The starting design is a 69-residue helical minibinder that finds no well-defined resting place on its target, 6-carboxy-5,6,7,8-tetrahydropterin synthase. All structures and all effects of sequence changes here are inferred from computational predictions, not measured.

Target sequence: MIECTRRIKFDAGHRVHLHESKCRNAHGHQYIVFIYATAENLDKLGRVIDFSVLKEKFQGWIDDNWDHGFIYYEKDREMKAALDMIEGQKKFALPYNPTAENLAIYLHTVVAVEQMKDTGITISKVEVWETENAFATAS

Starting binder: NKKKKKQEEFAKYLIDRLRELKAQDPDGKNEKVRKKFRSFQLFLEVFLIVLKINNKKLYEKLKEIAKNI

In silico complex, binder last:
């Protein structure tokens, strides 16, 4: 098994929804994402995949959907209402709380599958860093 | 640009609403006014996070104004 990695950055706000009577404060982060791609065999040029293709697919998706946006839990109706009052604000409803763990899960199980379906390349792992000291992994 | 102008207008709207609600119930004794004030406080909190990411200049200005409410 041979593996390569691409680093991607974006900025987004998020809020973890605990309970209707208890909510954490909203936050903004500069996120760092590492995308790990694997293959059993290298291509004719000795690559798993062209790093520019990983960037185009994953940075492109993040630029369109998450970067400079606000990621919220789809059932956090209070946050949705607040975001809807802000004209032109990019927002993304996630099917679970937007923790680093769940961002990694979503990128790995939804985005990677969709973006890589025609490539024959497997995304083995996604790391999501909220700070330089803490990260979550989905594999 | 047009997006930044609309953000400035929304900032003014939020501040004006908060000031109006504070004036209606300065002691916080009216439950209906108090609940509405809390709702607009949440709107302002969210908007400040949006501005910190997207319009740093307005963020700094609005944050300072909000301290005086």

Each step makes substitutions in the parent sequence, meaning the best binder so far.

## Step 1: Positions 42, 46 and 54

Q: How do isoleucine in place of both Leu42 and Val46, and threonine in place of Asn54, affect the binder?

A: It probably underperforms the parent sequence. All three newcomers in the second helix branch near the backbone, which helices tend to disfavor, but neither design docks reliably enough to reveal a cause.

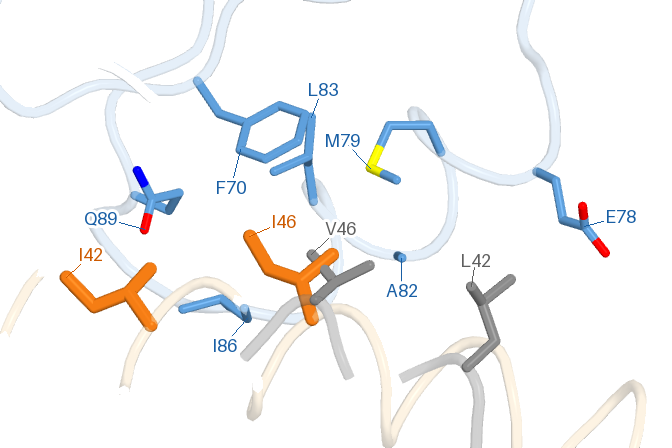
Isoleucines at binder positions 42 and 46 near target Met79, Ala82 and Leu83, with old side chains gray, new ones orange and target residues blue. In every panel, a dashed line is a polar contact in that particular model; the text counts only contacts that most of the models share.

## Step 2: Positions 10, 46 and 50

Q: Is the binder stronger with methionine in place of Phe10, glutamine in place of Val46 and phenylalanine in place of Val50?

A: No, it is predicted to be weaker. The first helix loses a ring, while the second gains polarity and bulk. Placement remains uncertain, so contacts offer no explanation.

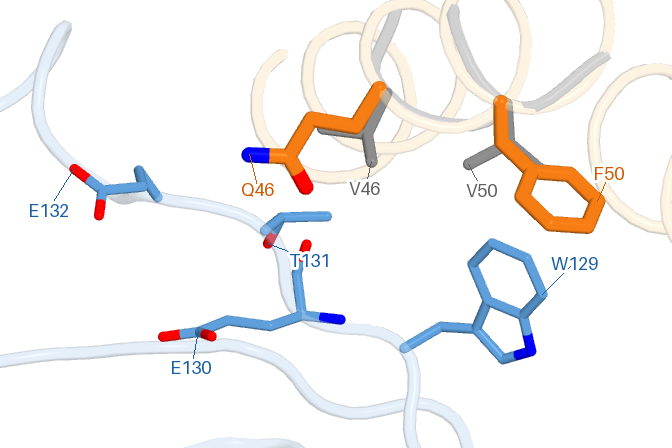
Binder Gln46 and Phe50 near target Trp129 and Glu130, with the old binder laid onto the new pose.

## Step 3: Positions 3, 45 and 53

Q: Are threonine in place of Lys3, histidine in place of Glu45 and valine in place of Ile53 an improvement or a regression?

A: A predicted regression. Two charged residues go and a hydrophobic side chain shortens, with no dependable interface to interpret.

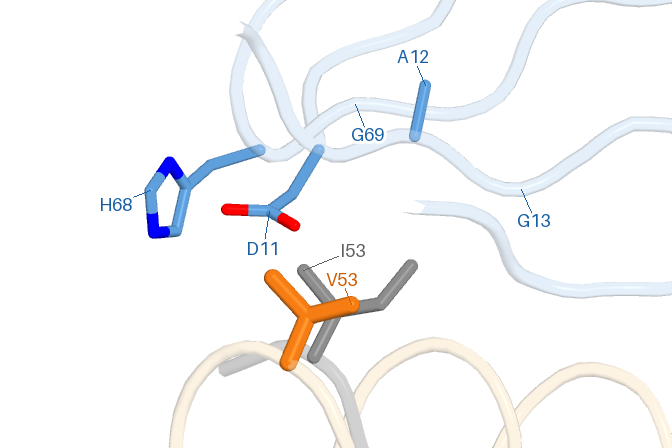
Valine in place of Ile53, near target Ala12 and His68.

## Step 4: Position 45

Q: What does glutamine in place of Glu45 do?

A: The variant probably matches the parent sequence, which stays. Removing this charge while preserving size leaves the binder's position unresolved.

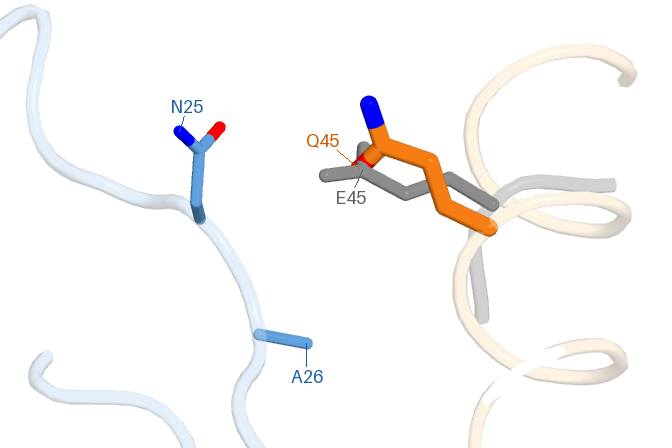
Glutamine in place of Glu45, near target Asn25 and Ala26.

## Step 5: Positions 3, 45 and 46

Q: Do glutamate in place of Lys3, proline in place of Glu45 and isoleucine in place of Val46 make a stronger binder?

A: No, weaker binding is expected. Proline lacks the backbone hydrogen that helices rely on and may distort the second helix, though it is not tested alone and docking stays uncertain.

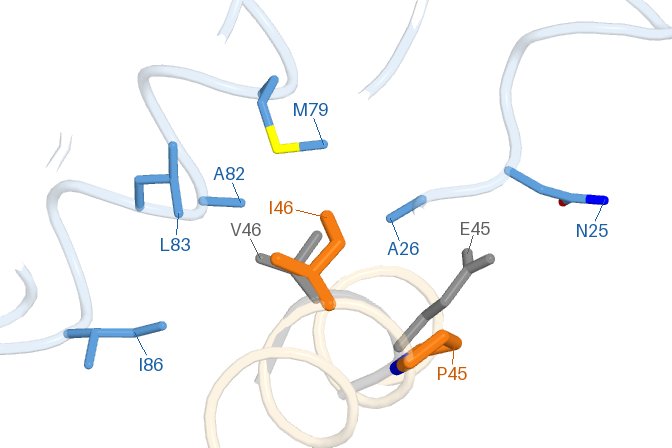
The new binder Pro45 and Ile46 near target Ala26, Met79 and Leu83.

## Step 6: Position 47

Q: Is tryptophan in place of Phe47 a gain or a loss for binding?

A: A predicted loss, so the starting design remains the parent sequence. The larger ring brings no settled interface that could tell us why.

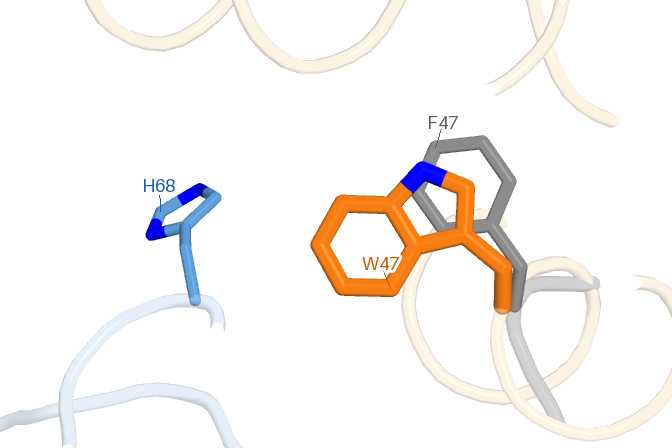
Tryptophan in place of Phe47 near target His68, with the old binder laid onto the new pose.

## Step 7: Position 42

Q: How does the binder fare with phenylalanine in place of Leu42?

A: It probably outperforms the parent sequence by a wide margin, and replaces it. The binder now adopts a well-defined position, with Phe42 on its second helix lying against target Arg15, Glu78, Met79 and Ala82. A broad, flat ring plausibly covers the methionine, the alanine and the carbon stems of the charged residues better than leucine can. Because this substitution comes alone, it earns the credit.

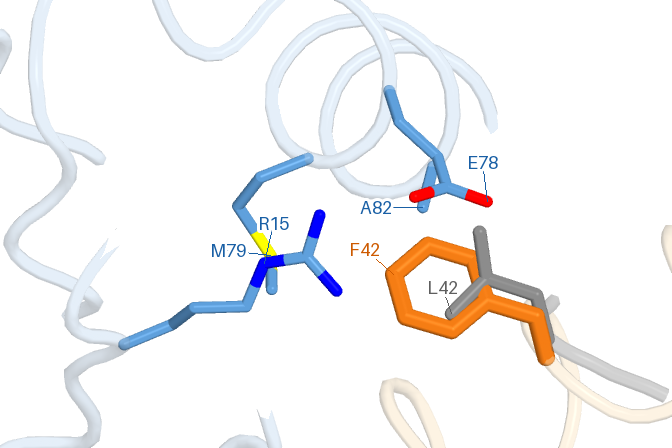
Phenylalanine in place of Leu42, among target Arg15, Glu78, Met79 and Ala82.

## Step 8: Positions 40, 42 and 43

Q: Is binding stronger with threonine in place of both Phe40 and Phe42, and tyrosine in place of Phe43?

A: No, it is predicted to be far weaker, and the defined placement disappears. Binder Phe40 only grazed target Met85, while Phe43 rested on target Ala82 and Met85. Losing the ring at 42 is the natural suspect, although all three positions become more polar.

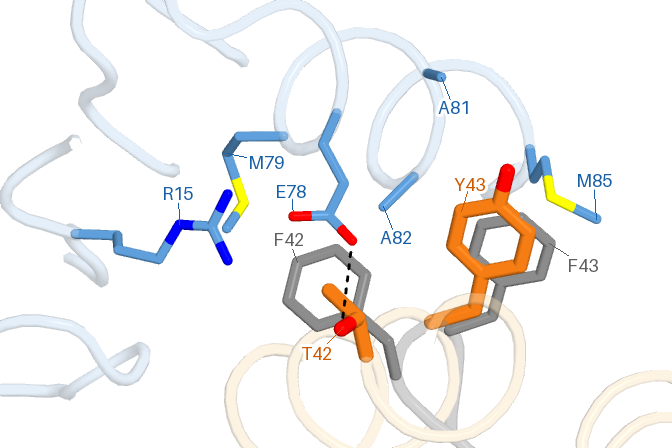
The new binder Thr42 and Tyr43 near target Arg15, Met79, Ala82 and Met85.

## Step 9: Positions 6, 53 and 54

Q: Are asparagine in place of Lys6, leucine in place of Ile53 and glutamine in place of Asn54 an improvement or a regression?

A: A large predicted regression, with no reliable docking left. Binder Lys6 formed a salt bridge with target Glu87, Ile53 touched target Ala12 and His68, and Asn54 hydrogen-bonded to that histidine's backbone. Lost charge, altered branching or extra length could each be responsible.

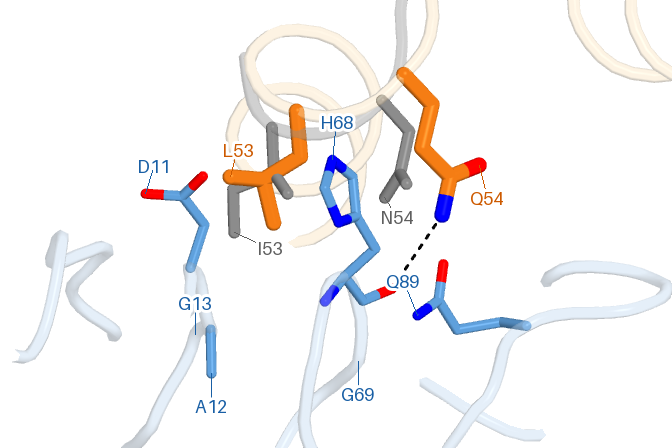
The new binder Leu53 and Gln54 near target Ala12, His68 and Gln89.

## Step 10: Positions 6, 7 and 49

Q: What follows from arginine in place of Lys6, histidine in place of Gln7 and valine in place of Ile49?

A: The variant probably outperforms the parent sequence, and all three substitutions carry forward. Binder Arg6 still touches target Glu87, here without the salt bridge, and position 7 still lacks a steady partner. The smaller Val49 keeps target Ala26, His27 and Phe70 as neighbors. These contacts do not explain the gain.

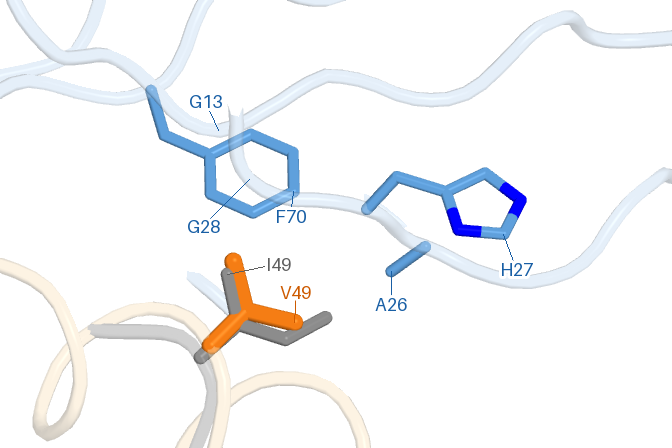
Valine in place of Ile49, near target Ala26, His27 and Phe70.

## Step 11: Positions 42, 45 and 47

Q: Do valine in place of Phe42, proline in place of Glu45 and asparagine in place of Phe47 strengthen binding?

A: No, the computed binding is far weaker, and placement becomes uncertain. Besides the Phe42 ring, the binder gives up Phe47, which lay on target Ile86, and Glu45, which hydrogen-bonded to the backbone of target Ala26. Reduced hydrophobic surface and a disturbed helix may both contribute.

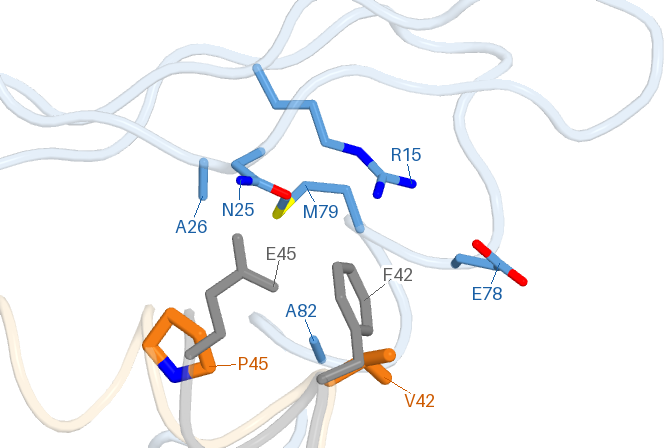
Binder Val42 and Pro45 near target Arg15, Ala26 and Met79, with the variant laid onto the earlier pose.

## Step 12: Positions 10, 38 and 43

Q: Are leucine in place of both Phe10 and Phe43, and glutamate in place of Arg38, an improvement or a regression?

A: A predicted improvement, giving the new parent sequence. The leucines inherit the rings' partners: target Met85 and Ile86 for Leu10, and target Ala82 and Met85 for Leu43. Position 38 has no steady contact with either charge. Smaller side chains may fit this target helix more comfortably, but the charge reversal could matter too.

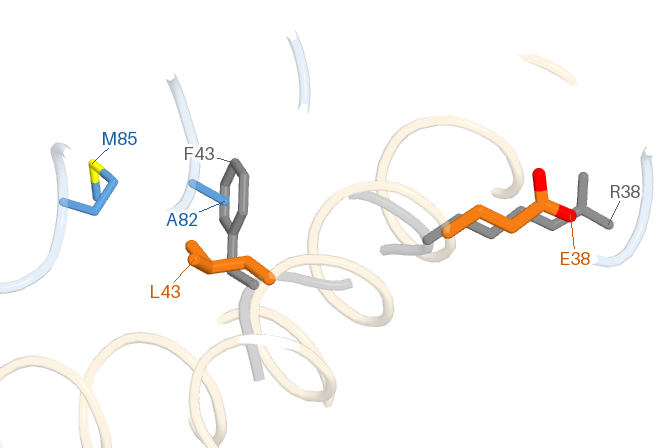
The new binder Leu43 and Glu38, shown with target Ala82 and Met85.

## Step 13: Position 43

Q: How does tyrosine in place of Leu43 affect the binder?

A: It probably underperforms the parent sequence. Tyrosine still meets target Ala82 and Met85, and binder Tyr13 even gains contact with that methionine. A bulky ring with a hydroxyl may suit this nonpolar patch less well than leucine, so extra contact need not mean a better fit.

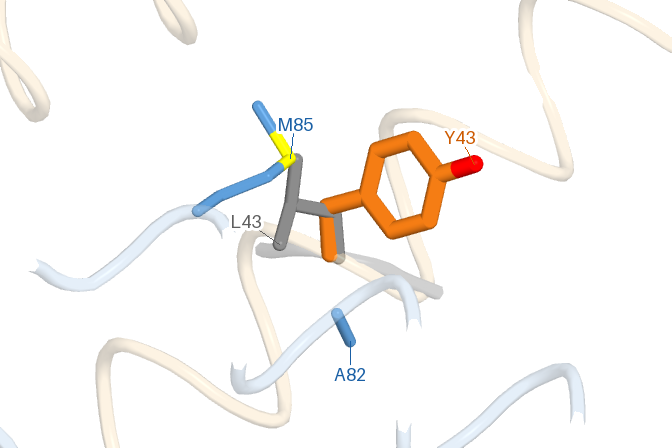
Tyrosine in place of Leu43, beside target Ala82 and Met85.

## Step 14: Positions 6, 43 and 45

Q: Is the binder stronger with histidine in place of Arg6, phenylalanine in place of Leu43 and glutamine in place of Glu45?

A: No, it is modelled as weaker. In this parent sequence Arg6 does form a salt bridge with target Glu87, which His6 trades for a hydrogen bond to the glutamate's backbone. His6 and Phe43 both reach target Ile86, while Gln45 only skims the target loop around Arg24. Elsewhere, binder Phe42 loses target Ala82 and binder Val46 loses target Leu83, suggesting a less snug second helix.

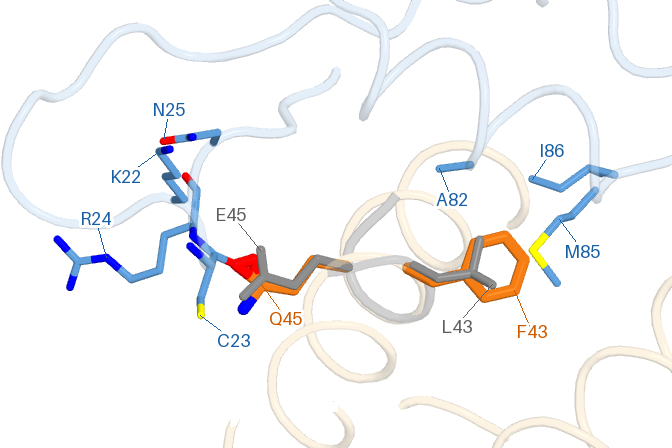
The new binder Phe43 and Gln45 near target Arg24, Ala82, Met85 and Ile86.

## Step 15: Positions 6, 10 and 43

Q: Are serine in place of Arg6, tyrosine in place of Leu10 and lysine in place of Leu43 an advance or a setback?

A: A large predicted setback, leaving no trustworthy placement. Serine cannot form the salt bridge to target Glu87, and polar groups replace both leucines around target Met85. Either effect could hurt.

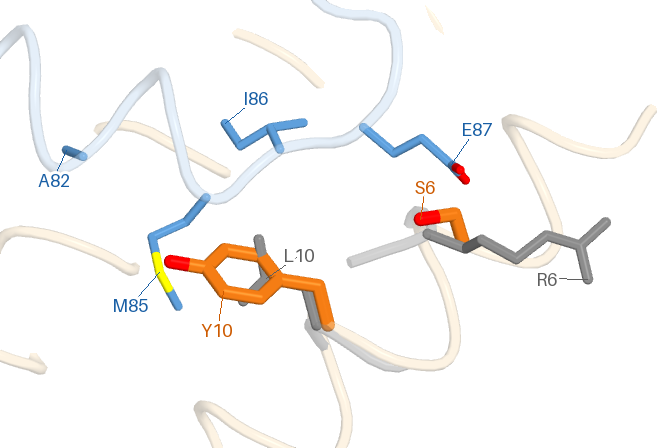
Binder Ser6 and Tyr10 near target Met85, Ile86 and Glu87, with the variant laid onto the earlier pose.

## Step 16: Position 45

Q: What does glutamine in place of Glu45 do in the current background?

A: It probably matches the parent sequence and is not kept. Contact with target Arg24 gives way to contact with target Asn25 and Ala26, including a hydrogen bond to the alanine's backbone. The negative charge seems dispensable.

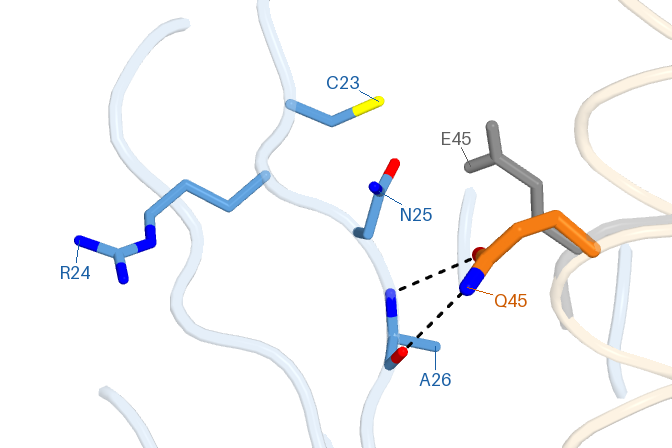
Glutamine in place of Glu45, near target Arg24, Asn25 and Ala26.

## Step 17: Position 44

Q: Does methionine in place of Leu44 make a stronger binder?

A: No, it is predicted to be equivalent, and leucine stays. Neither side chain steadily engages the target, which may be why this hydrophobic exchange matters little.

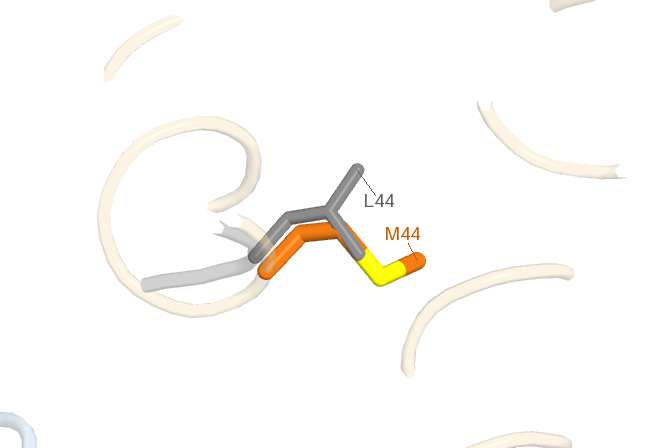
Methionine in place of Leu44, with no target residue close enough to draw.

## Step 18: Positions 4, 5 and 54

Q: Are asparagine in place of Lys4, tyrosine in place of Lys5 and threonine in place of Asn54 an improvement or a regression?

A: A large predicted regression. In the binder's opening loop, Lys4 hydrogen-bonded to the backbone of target Asp84, and Lys5 paired backbone to backbone with target Met85 and Glu87. Binder Asn54 hydrogen-bonded to target His68 and Gln89. Now Asn4 and Thr54 have no steady partners, and Tyr5 merely brushes target His68.

Binder Phe42 and Glu45 pick up target Cys23, while Val49 loses target Ala26. The binder appears to shift as its polar attachments go.

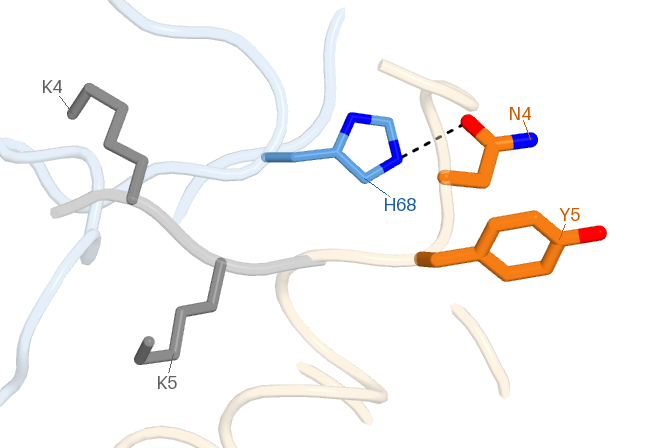
Binder Asn4 and Tyr5 with target His68, the old binder laid onto the new pose.

## Step 19: Positions 7, 10 and 43

Q: How does the binder fare with glutamine in place of His7 and phenylalanine in place of both Leu10 and Leu43?

A: It probably falls far below the parent sequence. Position 7 loses a faint touch on target Ile86 and Glu87, while the restored rings keep the leucines' partners. Farther away, binder Asn54 loses its hydrogen bond to the backbone of target His68. Added bulk may alter how the helices sit, though no single substitution is isolated.

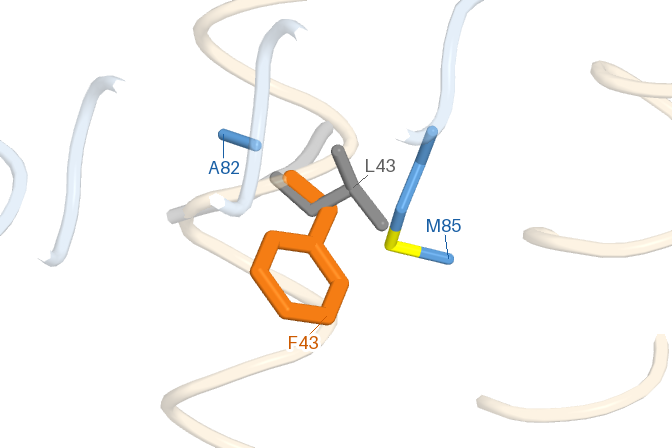
Phenylalanine in place of Leu43, beside target Ala82 and Met85.

## What the target asks of a binder

The best design comes from step 12 and is predicted to bind far better than the start, through a well-defined interface. Its new residues are Arg6, His7, Leu10, Glu38, Phe42, Leu43 and Val49.

Final binder: NKKKKRHEELAKYLIDRLRELKAQDPDGKNEKVRKKFESFQFLLEVFLVVLKINNKKLYEKLKEIAKNI

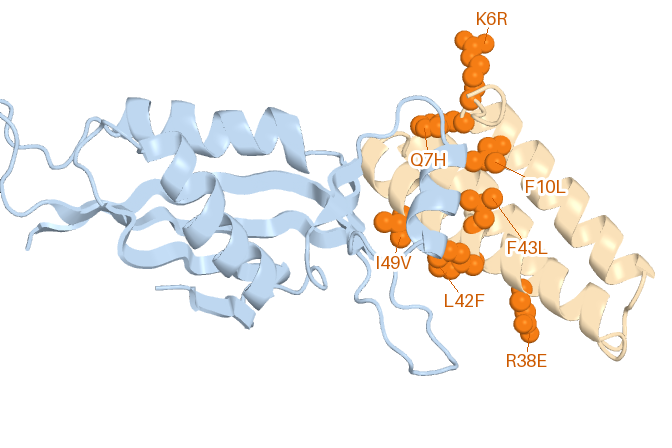
The final complex, with the target pale blue, the binder pale orange and side chains that differ from the start as orange spheres.

The predictions favor a hydrophobic face along the target's stretch from Glu78 to Ile86. The clearest preference is an aromatic ring, phenylalanine, at binder position 42. Leucines at 10 and 43 cover target Met85, though only the preference for leucine over tyrosine at 43 is shown in isolation. Binder Val46, Phe47 and Val50 extend this face, while Val49 and Ile53 reach target Phe70 and His68 respectively.

Around that core, the favored design keeps polar attachments: hydrogen bonds from binder Lys4 and Lys5 to the target backbone, a positive side chain at 6 facing target Glu87, and asparagine at 54 for target His68 and Gln89. Binder positions 44 and 45 tolerate conservative changes.

Mostly on the evidence of combined substitutions, the predictions argue against small side chains at 42, aromatic or polar ones at 10 and 43, proline within the second helix, and stripping away those polar attachments.